Designing an antibody Fv against a Bacillaceae DUF1292 protein

The site on this DUF1292 domain-containing protein from Bacillaceae poses a mixed chemical problem. Methionine and aromatic side chains lie among acidic ones, across several strands and a helix, so an antibody has to cover greasy surface without stranding the charges beside it.

Target: MSKPLELDGAKVLVFTKNDTTKLLMVFEEEEGSPREVPITALAIAEYDNDDRFYLFLCDKDWEVQADYLFDSVEESMHFAAKEFGIFEKEWSV

Starting Fv: VH: EVQLVQSGGGLVKPGGSLRLSCAASGITLSLYEMSWVRQAPGKGLEWVSVIYVSGSTDYADSVKGRFTISRDNSKNTLYLQMNSLRAEDTAVYYCARSTLRRQGYHSLQYWGQGTLVTVSS VL: DIQMTQSPSSLSASVGDRVTITCRASQSIGKALNWYQQKPGKAPKLLIYAASNLKSGVPSRFSGSGSETEFTLTISSLHPDDFATYYCQQDDPFSPITFGQGTKVEIK

Structure prediction before any mutation:
Amino acid sequence: MSKPLELDGAKVLVFTKNDTTKLLMVFEEEEGSPREVPITALAIAEYDNDDRFYLFLCDKDWEVQADYLFDSVEESMHFAAKEFGIFEKEWSV
Amino acid sequence: EVQLVQSGGGLVKPGGSLRLSCAASGITLSLYEMSWVRQAPGKGLEWVSVIYVSGSTDYADSVKGRFTISRDNSKNTLYLQMNSLRAEDTAVYYCARSTLRRQGYHSLQYWGQGTLVTVSS
Amino acid sequence: DIQMTQSPSSLSASVGDRVTITCRASQSIGKALNWYQQKPGKAPKLLIYAASNLKSGVPSRFSGSGSETEFTLTISSLHPDDFATYYCQQDDPFSPITFGQGTKVEIK
């Protein structure tokens, strides 16, 4: 099990396990070659000199497929609980 | 091909109940946000309710406590249970599936055909 | 809740006209704004997502712009198929979905 330290150039602050047996949702790729991509992990990350936080939606290889932008880690976790059922105990540092 | 096929509408008296159905094909419904949106005759679109992937739900204030959104994953079907119906609930009801875009934006990309609910004495 | 106000409520135009519809949010929503077209007896159809992104298959005469609280849908040259009602809809992650009241575009 690999621990993500950096995703898309952002420092990972907290992350979930990446479990391909428990899909969080399915991301639908845009036109051209549309396909469904399972989302199997989340991470909260920040960029240097940015006071905002990204909630990354990741596939089985820790590739970021989509993201949300929030003002705090707390908002990001609240959203993840509501949208995906990912509660505080599922986050690791 | 994604399809949302609705059923369950009709005429009902005030205080009555109806259950609307929205059967999905081409997708696994439980892996997407699903919404109900209604449109009263001659009026605009009004969001009614959503069920998130987690199974959590939200409702418009106008229907809280009277309507219940749910899904049956074995039938790949979304439901709206409508109780204590009022004349102002008369509308065409649409189910819709959200599509997530890369930057965390959602849009209602797929819609059912609409089901008319008429609440009248 | 976030209120969405469309302007105008209706307009009359001729084929070939440039049409502009505006949508104002009661608080900033960034670019979390969608546009839909609806013809009588039909479900709404997504035209534009995230303020300015044209959905696949939508003619290039449609465009969207704006951010924060002010948004515009433009039809550069009105086509007979464009006589319809248009709705904006906000997609803020912390607010219930809300729609504008609609703008009916009618043939002059």

All structures and binding outcomes here come from computation, and none has been measured. HC and LC mark the antibody's heavy and light chains, each numbered sequentially, and residues without a prefix are the target's. Each mutant is built on and compared with the working design, the best so far, and its mutations are kept only if it improves on that design.

1. As for HC L31T with HC L100M, the binder is predicted to end up binding far worse. HC L31, in CDR-H1, rests against L23 and V26, whereas the shorter threonine only grazes M25 and V26. In CDR-H3, methionine keeps the leucine's contacts with M25, F27, A66 and Y68, adding L57 and a backbone hydrogen bond to E28. Lost hydrophobic cover at HC 31 is a plausible cause, though neither mutation is isolated.

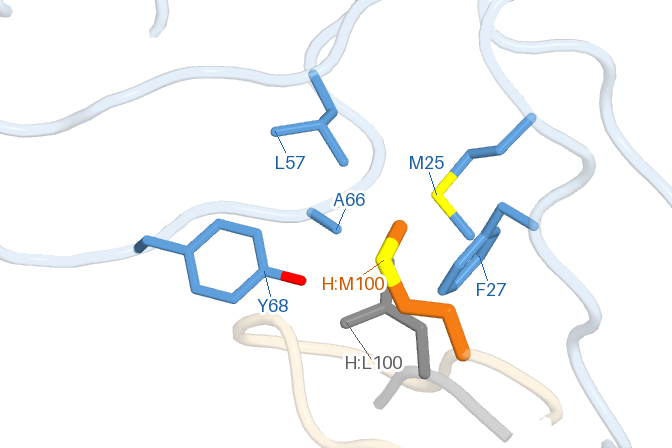
HC L100M beside M25, F27, L57, A66 and Y68, with the old side chain gray, the new one orange and target residues blue. Each close-up shows one of several predicted models, with close polar atoms joined by dashes; some don't hold up in repeat predictions, and the text doesn't count them.

2. In terms of predicted binding, HC L31Y with HC S54R is a large step backward. HC S54, in CDR-H2, hydrogen-bonds to the backbone of K82 and E83 and lies against F84. Both replacements are bulkier and may crowd the interface, but the mutant cannot be placed reliably enough to tell.

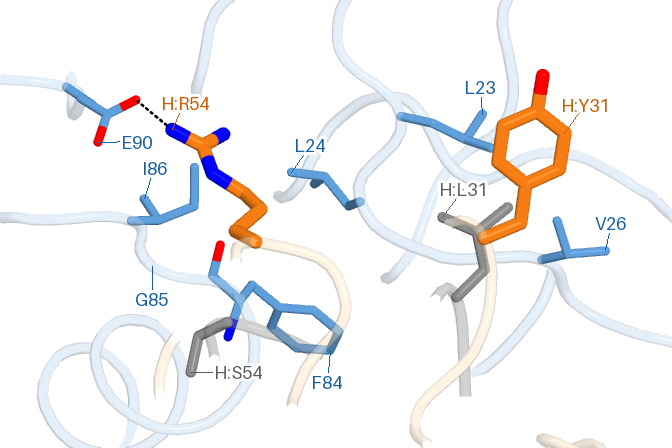
HC S54R and HC L31Y with L23, V26, F84 and G85.

3. Once HC L31I and HC L100D are in the sequence, affinity is expected to be much lower. Again the model finds no trustworthy binding arrangement. Isoleucine is a conservative change, so I suspect the aspartate, which would put a charge in the hydrophobic patch around M25 and F27.

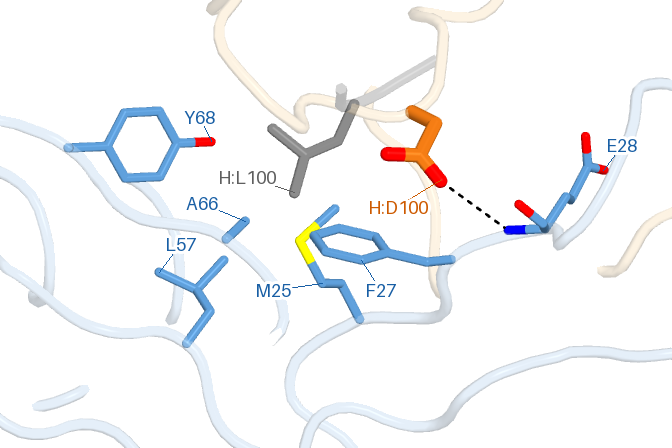
HC L100D with M25, F27, A66 and Y68.

4. Consider HC Y32V with HC G104P. Relative to the working design, computed affinity is lowered. The tyrosine covers V26 and hydrogen-bonds to E36, while valine just brushes V26. HC G104 forms a backbone hydrogen bond with D67 that disappears with proline, which has no amide hydrogen and restricts the loop. The HC R97 salt bridge to E28 also goes, and new contacts elsewhere apparently fail to compensate.

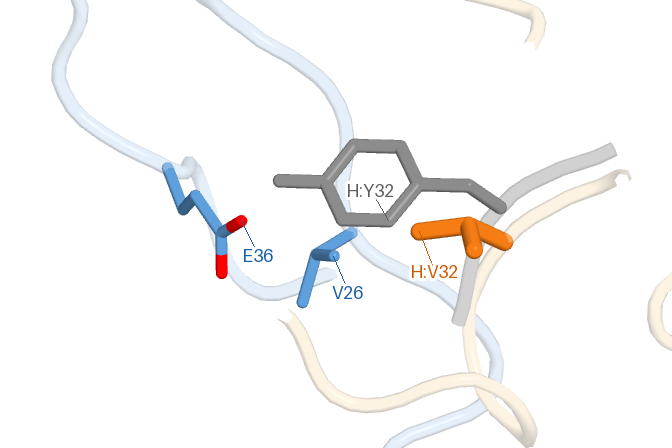
HC Y32V with V26 and E36.

5. For HC T99I, predicted affinity is improved. Threonine at this CDR-H3 position hardly reaches E28, whereas isoleucine settles against it. Glutamate has a nonpolar stem beneath its charge, and covering that may explain the gain. This mutant becomes the working design.

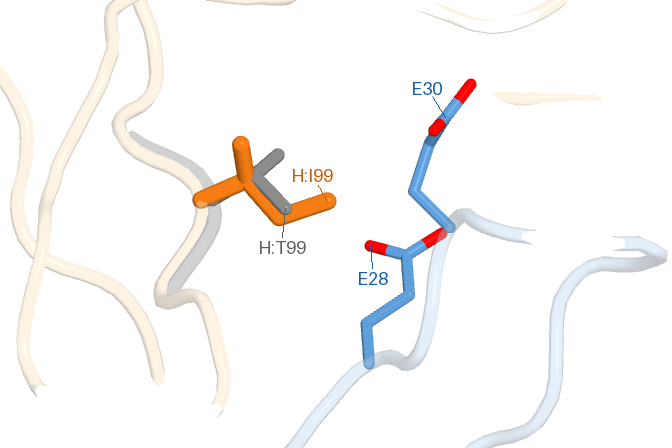
HC T99I with E28 and E30.

6. With HC H106L and LC P93R, the modelled binder ends up binding far worse. The histidine's hydrogen bond to Y68 is lost, and leucine finds no lasting partner. In CDR-L3, proline touches F79 and bonds through its backbone to K82; arginine instead meets F70 and the backbone of L69. Either the missing bond to Y68 or a charge among aromatic rings could be costly.

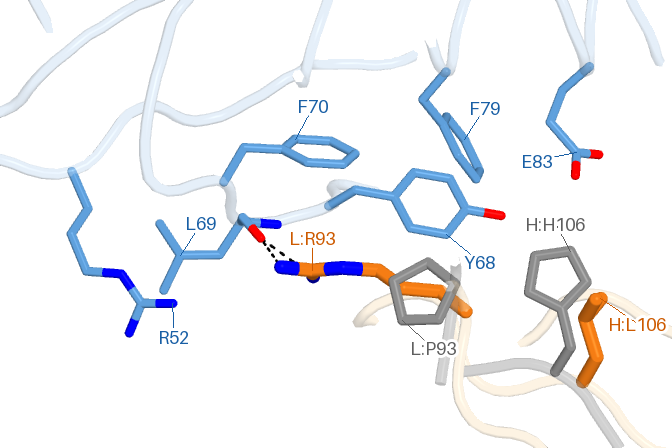
LC P93R and HC H106L with Y68, L69, F70 and F79.

7. In predicted binding, HC Y110F with LC F94W is a step backward. Removing the HC Y110 hydroxyl removes its hydrogen bond to E28. Tryptophan keeps the phenylalanine's contacts with F70 and E75, reaches F79 and hydrogen-bonds to E75. That looks favorable, so the contacts explain the loss only partly.

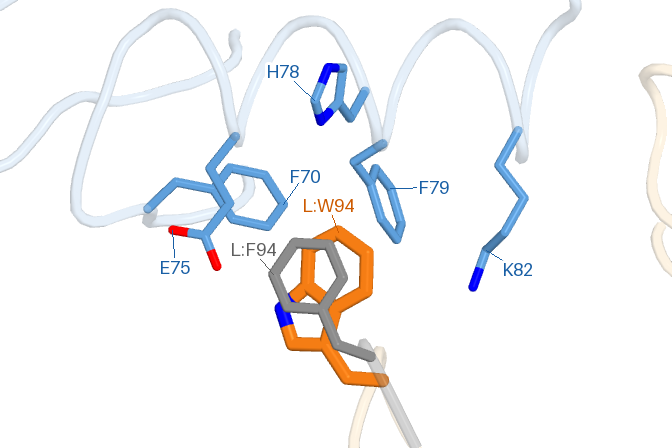
LC F94W with F70, E75 and F79.

8. Once HC Y52D and HC L100D are in, expected affinity is far lower. The mutations remove an aromatic ring from K82 and E83 and a leucine from M25, F27 and Y68. No dependable complex emerges, as with the earlier HC L100D mutant. Adding two carboxylates against an acidic target probably makes a poor match.

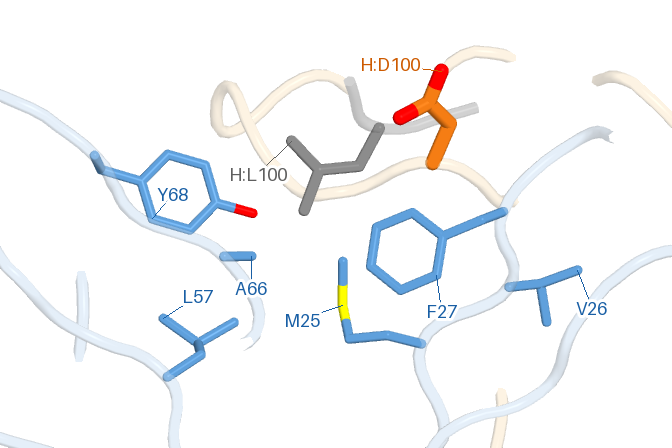
HC L100D with M25, F27, L57 and Y68.

9. Take HC Q109I with LC P93I. The modelled affinity is raised. HC 109 goes from a glancing contact with E30 to no persistent contact. LC I93 gives up the proline's backbone bond to K82 but spans Y68, F70 and F79, and HC H106 now also leans on Y68. Better cover of this aromatic cluster is the likelier cause, although the pair is not separated. Both mutations join the working design.

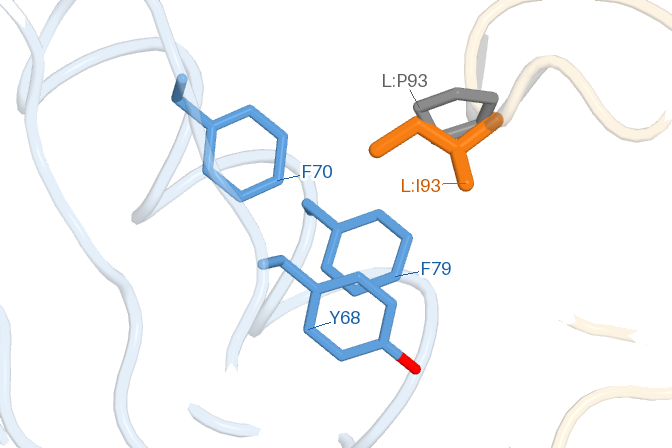
LC P93I with Y68, F70 and F79.

10. For HC Y52R with HC R101L, predicted affinity is diminished. Like the tyrosine, HC R52 lies along K82 and E83, but its new salt bridge to E83 brings a positive charge close to K82. HC 101 trades faint contacts with F27 and A66 for contact with E31, and HC H106 no longer leans on Y68. Repulsion from K82 may offset the salt bridge.

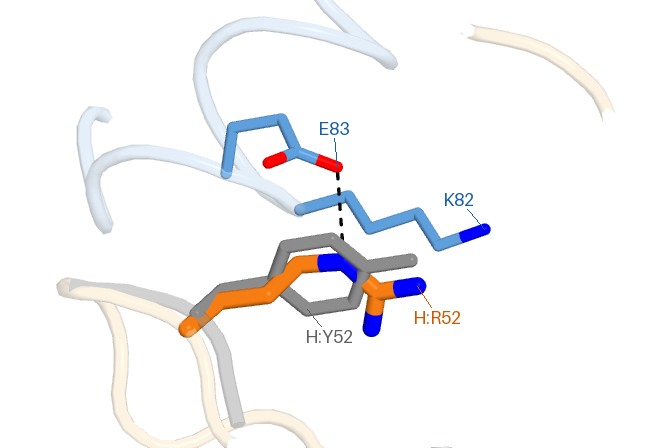
HC Y52R with K82 and E83.

11. As for HC E33Y with HC H106Y, the binder is computed to bind much worse. HC Y33 replaces a like-charge encounter with E83 by a hydrogen bond, HC Y106 retains the hydrogen bond to Y68, and both rings reach M25. However, HC L100 loses Y68 and HC R102 loses its backbone bond to D67. The two large rings may be pushing CDR-H3 out of place.

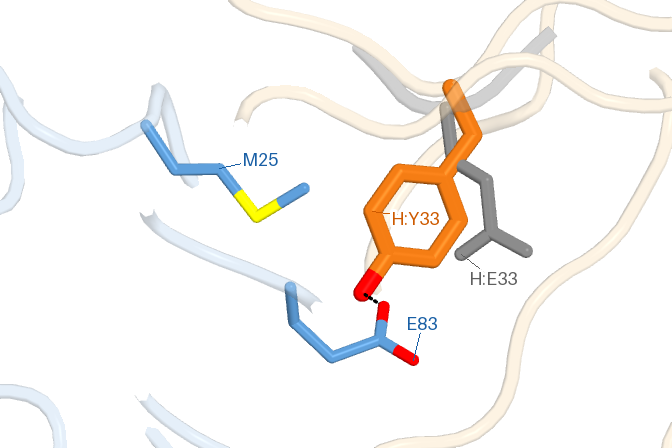
HC E33Y with M25 and E83.

12. In terms of predicted binding, HC I99T with HC L100F is a setback. The restored threonine hydrogen-bonds to E28, which the isoleucine by now touches only lightly. Phenylalanine keeps M25 and F27 but exchanges A66 and Y68 for E83 and F84. Since the reversion undoes an earlier gain, the ring cannot take the blame alone.

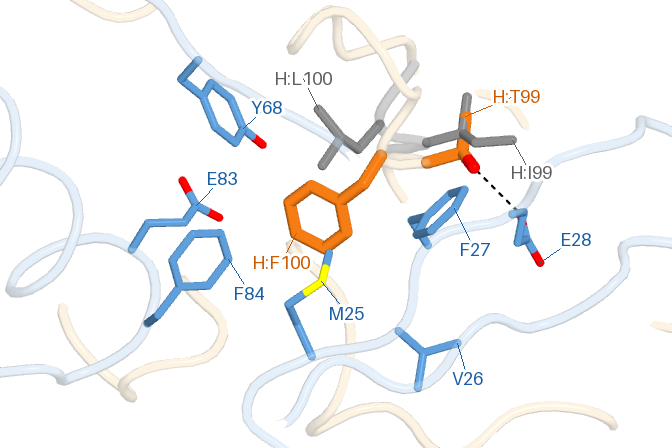
HC L100F and HC I99T with M25, F27, E28, Y68, E83 and F84.

13. With HC L100I and HC Y110R in the sequence, affinity is expected to be about unchanged. Isoleucine holds only M25, losing F27, A66 and Y68. HC Y110 has no stable partner in the current model, whereas arginine forms a salt bridge to E31, and HC R102 gains one to E29. Better electrostatics may balance poorer packing. Neither mutation is kept.

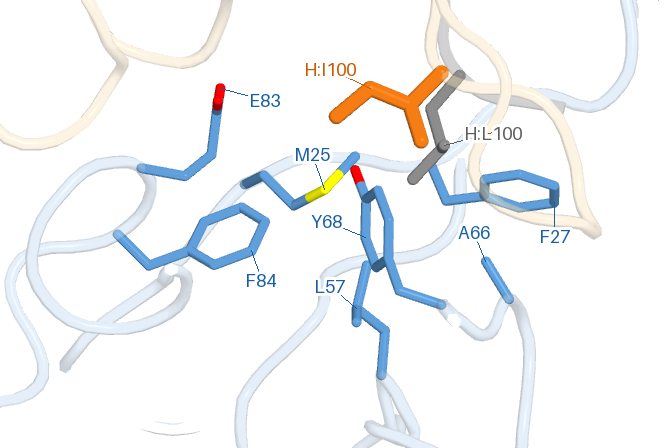
HC L100I with M25, F27, A66 and Y68.

14. Consider HC I99K with HC R101Y. Computed affinity is raised over the working design. Lysine replaces a light touch on E28 with a hydrogen bond to its backbone, while tyrosine skims F27 and A66 much as arginine does. HC R102 gains a salt bridge to E29, and the LC S56 backbone bonds to E31. The pair seems to seat the antibody better along this acidic stretch, and both are carried forward.

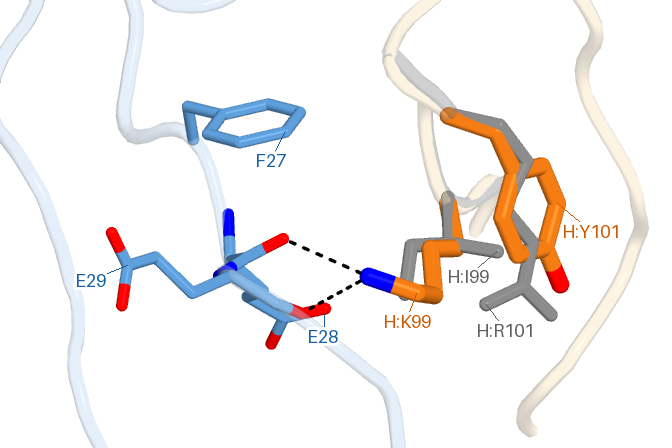
HC I99K and HC R101Y with F27, E28 and E29.

15. For HC Y52F with LC S56A, predicted affinity is roughly retained. Phenylalanine lies against K82 and E83 just as tyrosine does, suggesting that the ring matters more than the hydroxyl. In CDR-L2, alanine leaves only slight contact with E31 in place of the backbone hydrogen bond, at little apparent cost. The working design stays as it is.

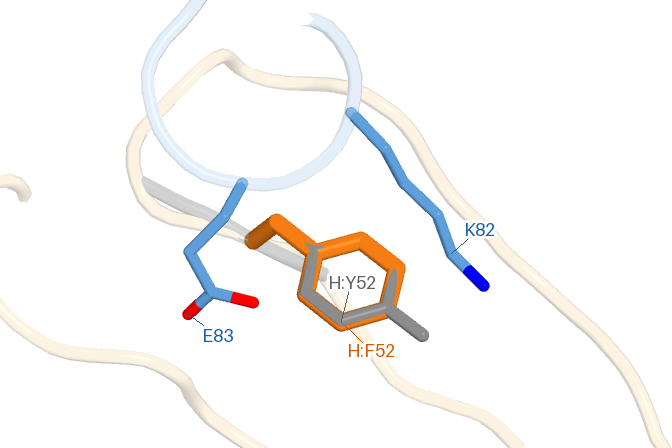
HC Y52F with K82 and E83.

16. As for HC E33R with HC H106F, the binder is predicted to end up binding worse. Arginine turns the like-charge contact with E83 into a salt bridge. Phenylalanine still touches Y68 but cannot hydrogen-bond to it, and HC K99 loses its bond to the E28 backbone. Those losses may outweigh the new ion pair.

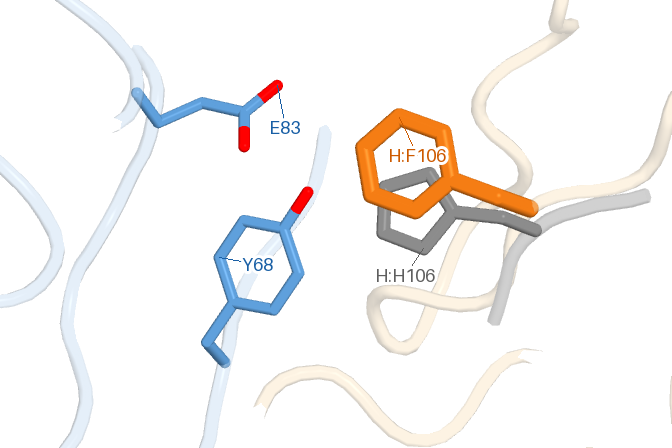
HC H106F with Y68 and E83.

The best design overall is mutant 14, which carries HC T99K, HC R101Y, HC Q109I and LC P93I relative to the start. It is predicted to bind far better than the starting Fv, and its interface is modelled with confidence.

Final Fv: VH: EVQLVQSGGGLVKPGGSLRLSCAASGITLSLYEMSWVRQAPGKGLEWVSVIYVSGSTDYADSVKGRFTISRDNSKNTLYLQMNSLRAEDTAVYYCARSKLYRQGYHSLIYWGQGTLVTVSS VL: DIQMTQSPSSLSASVGDRVTITCRASQSIGKALNWYQQKPGKAPKLLIYAASNLKSGVPSRFSGSGSETEFTLTISSLHPDDFATYYCQQDDIFSPITFGQGTKVEIK

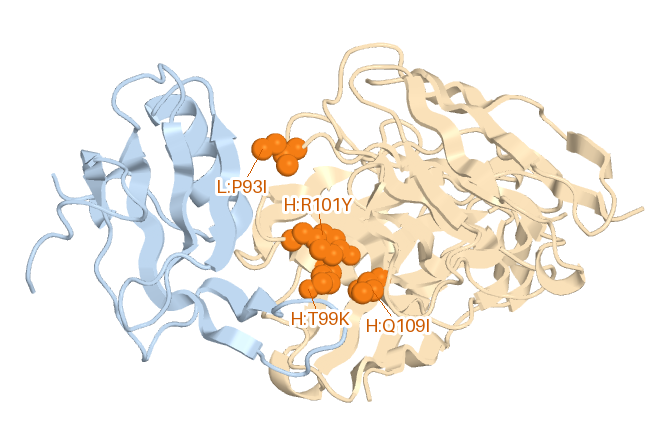
The final complex, with the target pale blue, the Fv pale orange and side chains that differ from the start as orange spheres.

The predictions favor hydrophobic cover over the target's greasy patches: leucine at HC 100 against M25, F27, A66 and Y68, leucine at HC 31 against L23 and V26, and isoleucine at LC 93 across Y68, F70 and F79, with LC F94 alongside. They favor aromatic rings at HC 32, over V26, and at HC 52, where tyrosine or phenylalanine suits K82 and E83.

Around those patches, the preferred model uses HC R97, HC R102 and LC K55 to pair with E28, E29 and E31, while HC K99 bonds to the E28 backbone. It keeps small residues at HC S54 and HC G104, which make backbone bonds to E83 and D67, and a histidine at HC 106 to bond with Y68.

The predictions argue against aspartate at HC 100, proline at HC 104, replacing HC H106, and arginine at HC 52 or LC 93, although each was tried only alongside another mutation. Even replacing HC E33, awkward as it looks beside E83, brings no predicted gain in the pairs tried. An added salt bridge or hydrogen bond here seems to help only when the surrounding contacts survive.